# Reshaping an antibody interface with HicB

The target, the bacterial protein HicB: MKPEDRYHRFVRWSDEDQCYIGYCPDLYFGGTCHGEQEEATYAELCSIVRDEIAHRLAKGEVLPKPAVRATRDLDFAAA

The starting antibody Fv: VH: QVQLQQSDAELVKPGASVKISCKASGYNVQYFEIHWVKQKPEQGLEWIGYIILKDGTTKYNEKFKGKATLTADKSSSTAYMQLNSLTSEDSAVYFCKMEATEYWGQGTTLTVSS VL: DIVMTQSQKFMSTSLGNRVSVTCKASQNVDDDLAWFQQKPGQSPKTLIYSASNRVSGVPDRFTGSGSGTDFTLTINNVQSEDLAEYFCQQHNRSPRTFGGGTKLEIK

Computed backbone of the complex, before any changes:
Amino acid sequence: MKPEDRYHRFVRWSDEDQCYIGYCPDLYFGGTCHGEQEEATYAELCSIVRDEIAHRLAKGEVLPKPAVRATRDLDFAAA
Amino acid sequence: QVQLQQSDAELVKPGASVKISCKASGYNVQYFEIHWVKQKPEQGLEWIGYIILKDGTTKYNEKFKGKATLTADKSSSTAYMQLNSLTSEDSAVYFCKMEATEYWGQGTTLTVSS
Amino acid sequence: DIVMTQSQKFMSTSLGNRVSVTCKASQNVDDDLAWFQQKPGQSPKTLIYSASNRVSGVPDRFTGSGSGTDFTLTINNVQSEDLAEYFCQQHNRSPRTFGGGTKLEIK
């Protein structure tokens, strides 16, 4: 398991910017990369997160505890 | 660590133009929106727009179209804001701010005086 | 444009007290709200993002709450260094807009 696998990452549509924006809330509190294509934006987001973690570890920094998680929807079992 | 260093205060005459710089240093800065904000004494904050260093993509508050022009020099990691046809209403402190981080530039004071 | 209203322009309090700064959006902005602190003579600093998430290094006594249109920044156990102006900002829709600010004085 790579260090970045512990951090929730997602892409969502921005009405403000009329594009997709990548997020990793445990590392950045705002939007990071932008793109017209959802999958390409996610790939760029993953690259940013990998590079950020590698940079922090090289400087001897302690990585933040992963706090942001996807919500499980228990109603899936009822359906 | 991301830092934003802005150019020095300017004293200019009405009708002139000015170009304010915001040098970004740190990791991954080329991907992030660099926002510009105007603060007049006792009048609060107004959002001007943003630029992305990587490709020069801009977005403007409609109120500032024609007043402000945002440009970037990717090789020096510097964003610029040019303000045209200056009047006393443009006298303010102007901040740059990186979207993905907590940090603001130190501010650039513009004084437009006859 | 989404109007952000901070109804209290000034607040006075004593050390150790609890204060609440409010911010109301003219339409739903989801959680796309940030709180900034600006001390006299300084640039703004981000305290809270996504309505309730503290920026690293911000003391636990600062708490953001709310969603949609009604938001609150609560400062518990107010300290002398909390003398500042506090602004909210929405980034749900362009143009981004700020509240008018609330100046906190310490008596």

The site on HicB comprised an acidic loop (Glu16, Asp17), a loop bearing Tyr28, Phe29, Gly30 and Gly31, a strand from Thr32 to His34, and a helical face including Glu44, Ile48, Asp51, Glu52 and His55. CDR-H1 lay against the helix and strand, while both antibody chains met the loops.

Antibody residues carry the prefix VH or VL and are numbered sequentially along each chain; unprefixed residues belong to the target. All structures and effects on binding were a computational model's estimates, presumably reasonable but never measured. Each trial modified the best design so far, called the working design.

## Trial 1

The mutant with VH Asn28 to Tyr and VH Thr101 to Leu was predicted to bind far less avidly than the starting design. VH Asn28 had hydrogen-bonded to target Tyr28 and the Ile48 backbone, while VH Thr101 only grazed Phe29. Losing those bonds may have mattered, but the mutant could not be placed reliably.

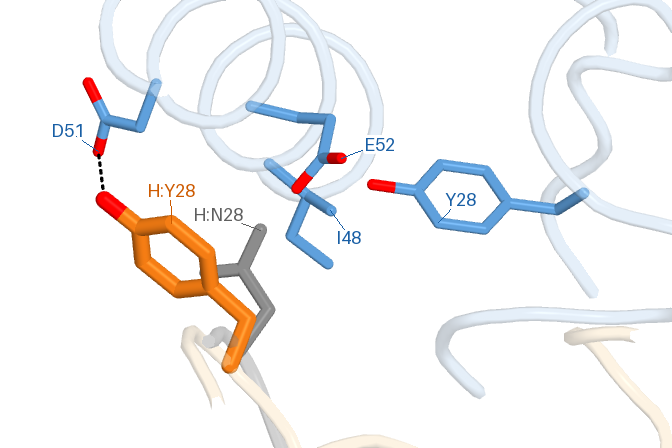
VH Asn28 to Tyr, with the old side chain gray, the new one orange, and target Tyr28, Ile48, Asp51 and Glu52 blue. Only one of the repeated predictions is pictured each time, with dashes for its possible hydrogen bonds; the text goes by what most predictions agree on, which may be fewer bonds.

## Trial 2

Set against the working design, VH Lys54 to Glu with VL Tyr49 to Leu was far inferior in predicted binding. The lysine had formed a salt bridge with Glu44, and the tyrosine had rested on Phe29. Charge repulsion was a plausible cause, though the swaps were not separated and the new pose was uncertain.

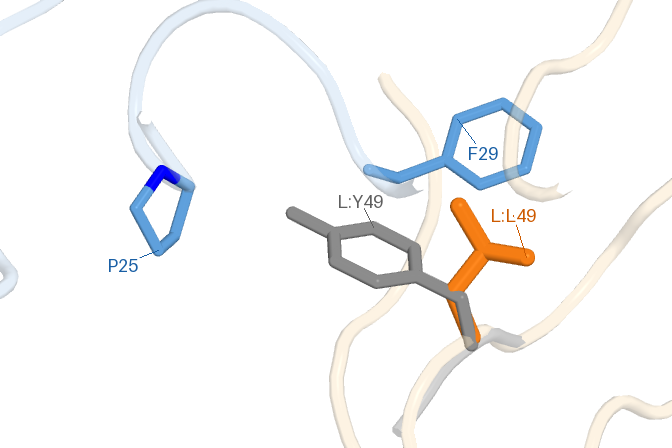
VL Tyr49 to Leu, laid onto the earlier design's pose, near target Pro25 and Phe29.

## Trial 3

The computed consequence of VH Asn28 to Arg and VL Ser94 to Arg was weakened binding. The serine had scarcely reached Glu16, so suspicion fell on losing the asparagine's hydrogen bonds. No dependable structure emerged to confirm this.

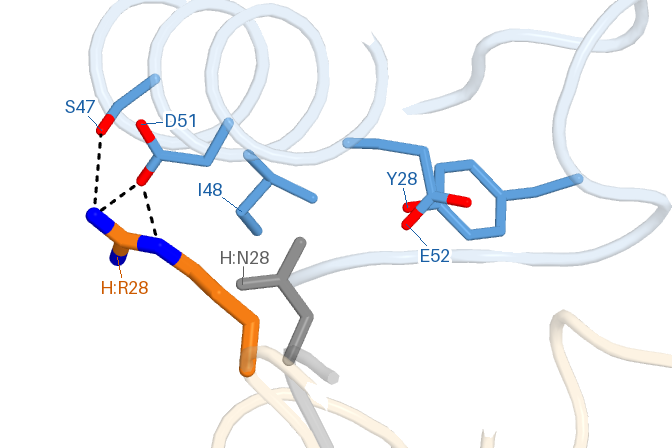
VH Asn28 to Arg, near target Tyr28, Ile48, Asp51 and Glu52.

## Trial 4

Introducing VH Tyr27 to Ser, VH Asn28 to Trp and VH Glu99 to Ile brought a steep decline in predicted binding. The swaps removed a ring lying against Asp51, Glu52 and His55, the hydrogen-bonding amide beside it, and a marginal contact with the Phe29 loop. With the pose unresolved, their shares remained unknown.

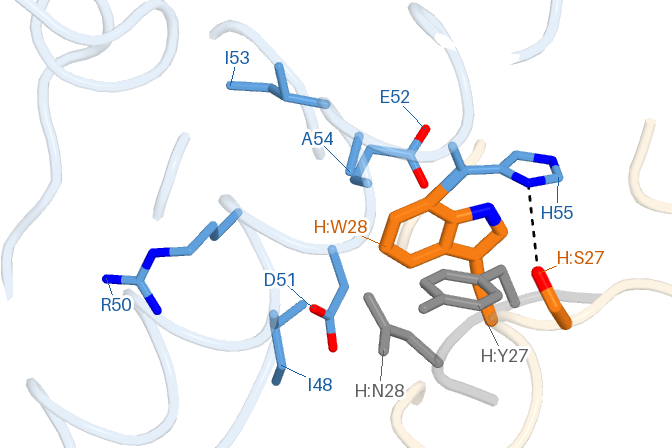
VH Asn28 to Trp and VH Tyr27 to Ser, near target Ile48, Asp51, Glu52 and His55.

## Trial 5

The mutant with VH Tyr27 to Val and VH Phe32 to Tyr was expected to bind far less avidly. VH Phe32 had nestled against target Tyr28 and Thr32, where an added hydroxyl might fit poorly; valine might also cover less of the helix. The model was too uncertain to decide.

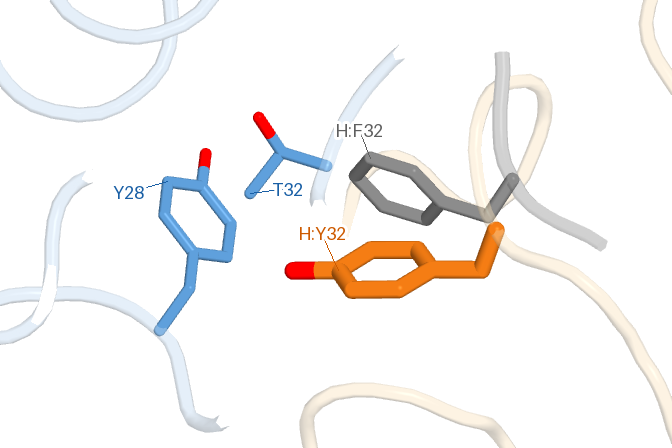
VH Phe32 to Tyr, beside target Tyr28 and Thr32.

## Trial 6

VH Glu102 to Val with VL Ser94 to Trp was about level with the working design in predicted binding. Valine kept the Phe29 contact. Tryptophan hydrogen-bonded to Glu16 and Asp17, but VH Tyr50 lost its hold on Asp17, so gains and losses may have cancelled. Neither swap was kept.

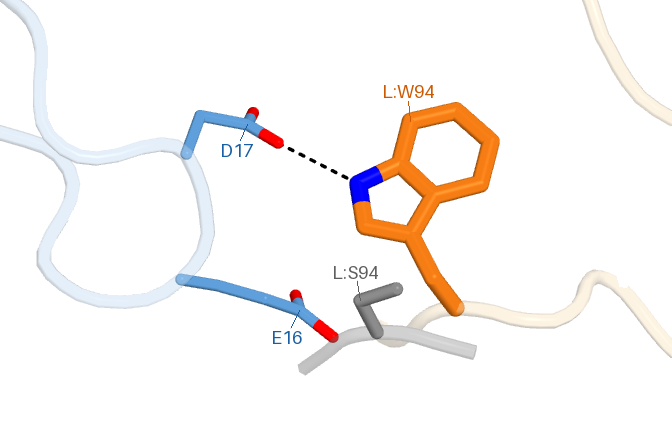
VL Ser94 to Trp, beside target Glu16 and Asp17.

## Trial 7

The modelled consequence of VH Ala100 to Gly was weakened binding. Alanine had leaned on target Tyr28. Glycine removes a methyl group and loosens the backbone, either of which could have been costly in this setting; its own contacts could not be established.

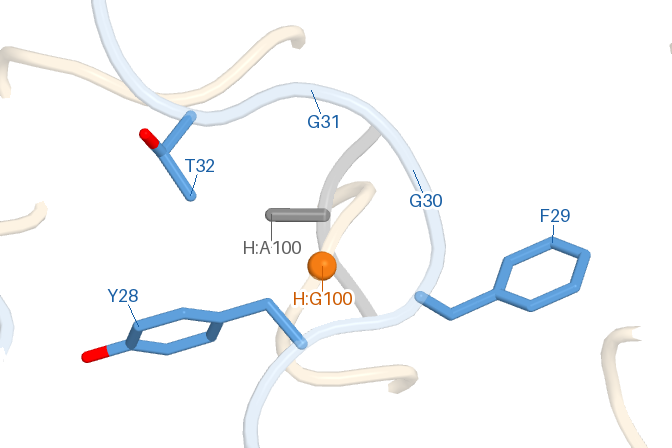
VH Ala100 to Gly, beside target Tyr28 through Thr32.

## Trial 8

Introducing VH Lys59 to Arg and VL Asn92 to Asp produced no real shift in predicted binding. Arginine retained the hydrogen bond to the Glu16 backbone and added a salt bridge with Asp17. Perhaps offsetting this, VL Arg96 stopped packing against Glu16, and the aspartate found no lasting partner. Both swaps were dropped.

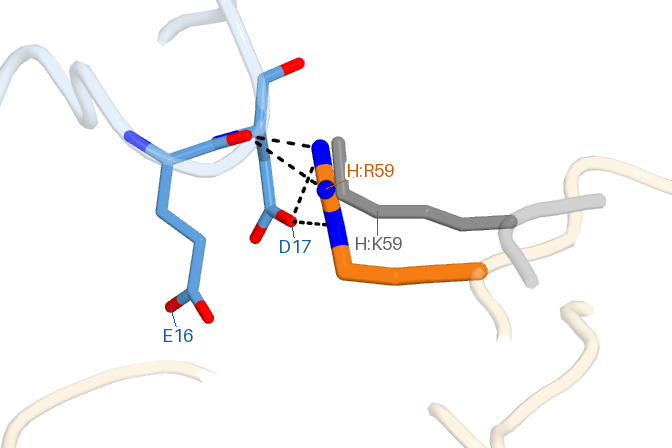
VH Lys59 to Arg, beside target Glu16 and Asp17.

## Trial 9

The mutant with VH Glu33 to Leu and VL Asn92 to Arg was expected to bind much as the working design did. Leucine still touched His34 and removed a negative charge near Asp17, but gave up a hydrogen bond to His34, possibly an even trade. The arginine only brushed Glu16, and neither swap was retained.

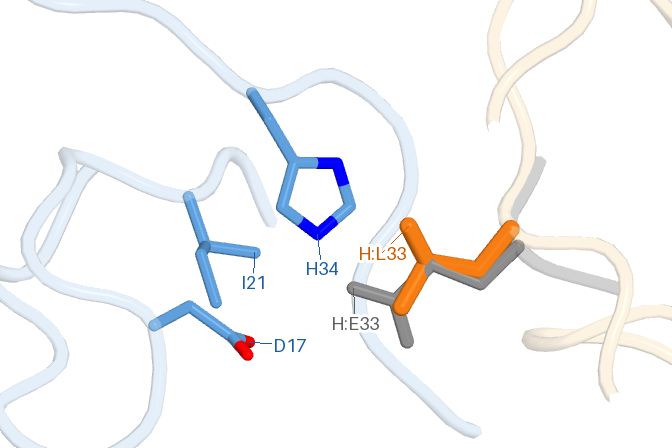
VH Glu33 to Leu, near target Asp17, Ile21 and His34.

## Trial 10

The variant combining VH Tyr27 to Gly, VH Ile52 to Phe and VL Tyr49 to Trp was inferior in predicted binding. It stripped a ring from the helical face and enlarged the residues against His34 and Phe29. No trustworthy pose distinguished these effects, and the starting sequence remained the working design.

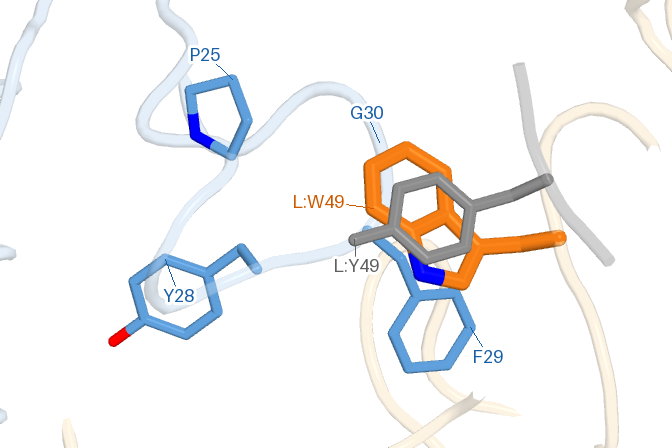
VL Tyr49 to Trp, near target Pro25, Tyr28, Phe29 and Gly30.

## Trial 11

The computed consequence of VH Tyr27 to Phe and VH Tyr31 to Phe was strengthened binding. Both rings kept their partners: Asp51, Glu52 and His55 for the first, Glu44 and Ile48 for the second. The contacts therefore did not explain the gain. Both swaps entered the working design.

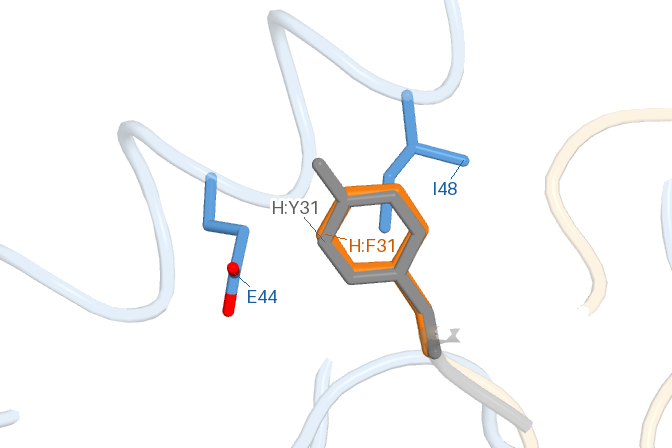
VH Tyr31 to Phe, beside target Glu44 and Ile48.

## Trial 12

Introducing VH Phe32 to Trp and VL Asn92 to Asp brought a large decline in predicted binding, with no reliable pose. VL Asn92 had lacked a stable contact, and its swap had been tolerated in trial 8. As with tyrosine earlier, the space by target Tyr28 and Thr32 may have been too tight for a larger side chain.

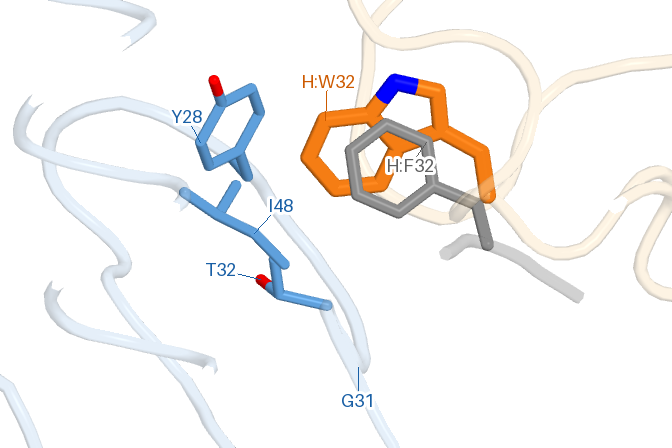
VH Phe32 to Trp, near target Tyr28, Gly31, Thr32 and Ile48.

## Trial 13

The VL Tyr49 to Thr mutant was predicted to bind more avidly, and became the working design. This framework position now only skimmed Phe29, and VH Glu102 lost its packing there, but VH Ala100 gained a backbone hydrogen bond with Gly30. Removing the ring may have let the two loops settle together.

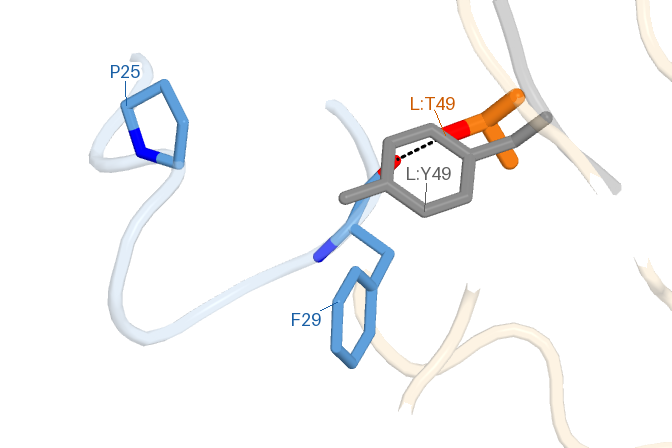
VL Tyr49 to Thr, near target Pro25 and Phe29.

## Trial 14

Set against the working design, the reversion VH Phe31 to Tyr was inferior in modelled binding. Either ring lay against Glu44 and Ile48, but this single swap isolated the hydroxyl as unfavorable, perhaps because it shed water without gaining a hydrogen bond.

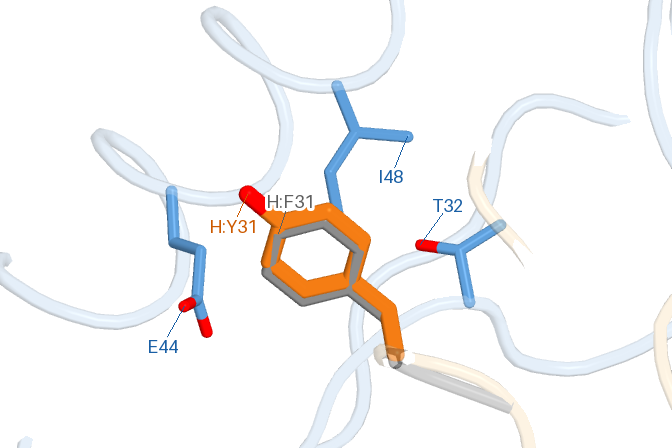
VH Phe31 to Tyr, near target Thr32, Glu44 and Ile48.

## Trial 15

The predicted consequence of VH Phe27 to Tyr and VL Ser94 to Arg was strengthened binding, and both were kept. Where serine had hardly reached the acidic loop, arginine hydrogen-bonded to the Glu16 backbone and formed a salt bridge with Asp17. Tyrosine kept Asp51 and His55 but lost Glu52. Charge pairing was a plausible explanation, although neither swap was tested alone.

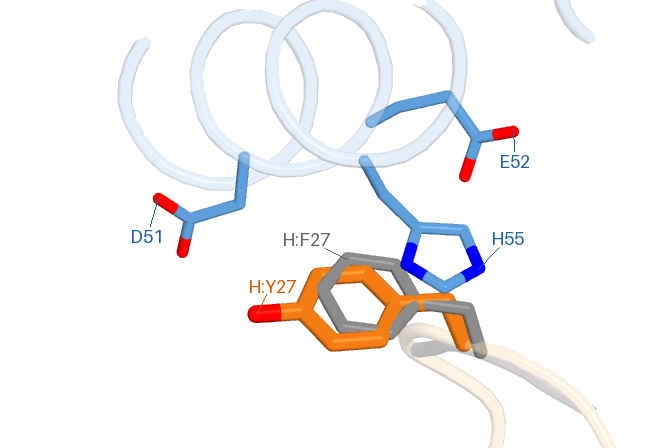
VH Phe27 to Tyr, beside target Asp51, Glu52 and His55.

## Trial 16

Introducing VH Tyr27 to Trp and VH Tyr50 to Leu gave a sharp decline in computed binding. Tryptophan preserved the helix packing and added a hydrogen bond to the Asp51 backbone. Leucine, however, lost the tyrosine's contacts with Asp17 and His34, and VH Glu33 also released His34. These losses probably outweighed the gains.

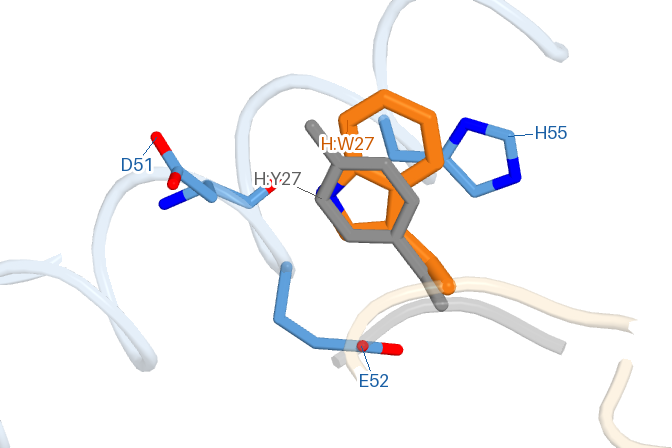
VH Tyr27 to Trp, beside target Asp51, Glu52 and His55.

## Trial 17

The mutant with VH Ile52 to Gln and VH Ala100 to Pro was expected to bind far less avidly. Glutamine gained a hydrogen bond to His34 as VH Glu33 lost one. Proline, which has no backbone NH, touched more of the target loop but lost the bond with Gly30. These exchanges only partly explained so large a fall.

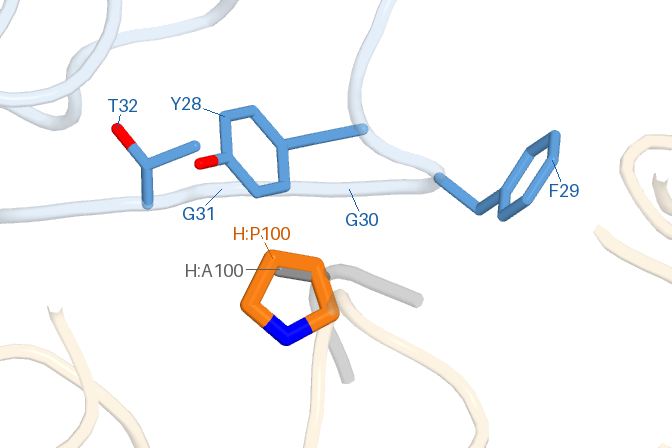
VH Ala100 to Pro, beside target Tyr28 through Thr32.

## Trial 18

The variant combining VH Ala100 to Gly, VL Asp30 to Glu and VL His91 to Thr was superior in predicted binding, and all three were kept. Glycine retained only the backbone bond with Phe29, and neither new VL residue held a steady contact. Elsewhere, VH Tyr27 gained a hydrogen bond to Glu52 and VH Phe31 reached Cys33, while VH Asn28 lost its bond to target Tyr28. Since glycine alone had fared worse in trial 7, the gain presumably depended on the accompanying or intervening swaps.

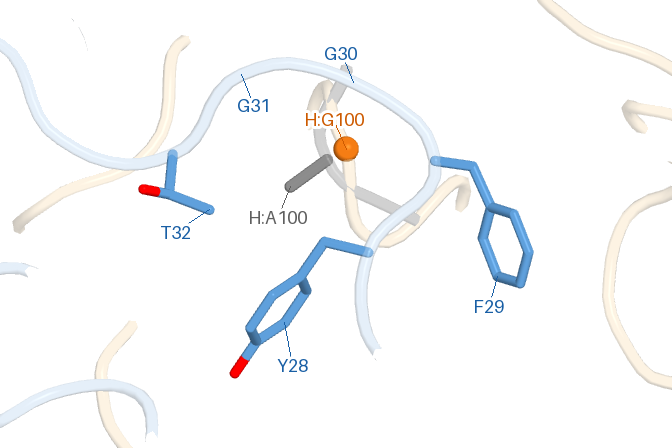
VH Ala100 to Gly, beside target Tyr28 through Thr32.

## What the predictions favor

The best design overall: VH: QVQLQQSDAELVKPGASVKISCKASGYNVQFFEIHWVKQKPEQGLEWIGYIILKDGTTKYNEKFKGKATLTADKSSSTAYMQLNSLTSEDSAVYFCKMEGTEYWGQGTTLTVSS VL: DIVMTQSQKFMSTSLGNRVSVTCKASQNVEDDLAWFQQKPGQSPKTLITSASNRVSGVPDRFTGSGSGTDFTLTINNVQSEDLAEYFCQQTNRRPRTFGGGTKLEIK

It carried VH Tyr31 to Phe, VH Ala100 to Gly, VL Asp30 to Glu, VL Tyr49 to Thr, VL His91 to Thr and VL Ser94 to Arg. Its interface was confidently modelled, and its predicted binding far exceeded that of the starting design.

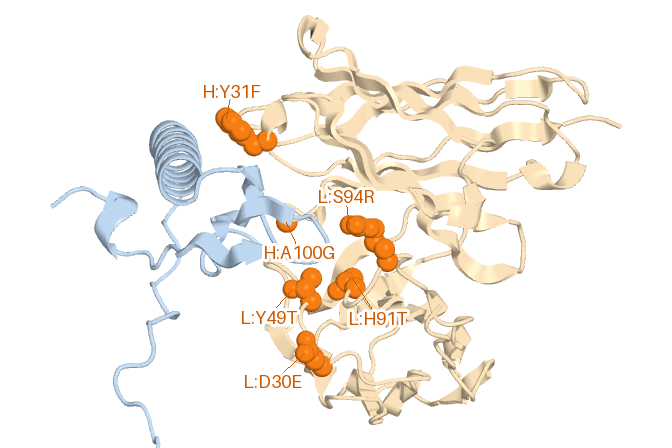
The final complex, with HicB pale blue, the antibody pale orange, and side chains differing from the start as orange spheres.

Along HicB's helix and strand, the predictions favor an aromatic CDR-H1: Tyr or Phe at VH 27 and Phe at VH 31 and VH 32, with Asn at VH 28 bonding to the Ile48 backbone. They favor positive charges opposite the target's acids, with VH Lys54 at Glu44 and VL Arg94 at Glu16 and Asp17, supported by a hydrogen bond from VH Tyr50. Around Phe29, they favor a small Thr at VL 49 and backbone pairing through VH 100, where the merit of glycine appeared to depend on context.

The predictions disfavor a ring hydroxyl at VH 31. On the weaker evidence of combined swaps, they also argue against small residues at VH 27, added bulk at VH 28 or VH 32, leucine at VH 50, an acid at VH 54 and proline at VH 100.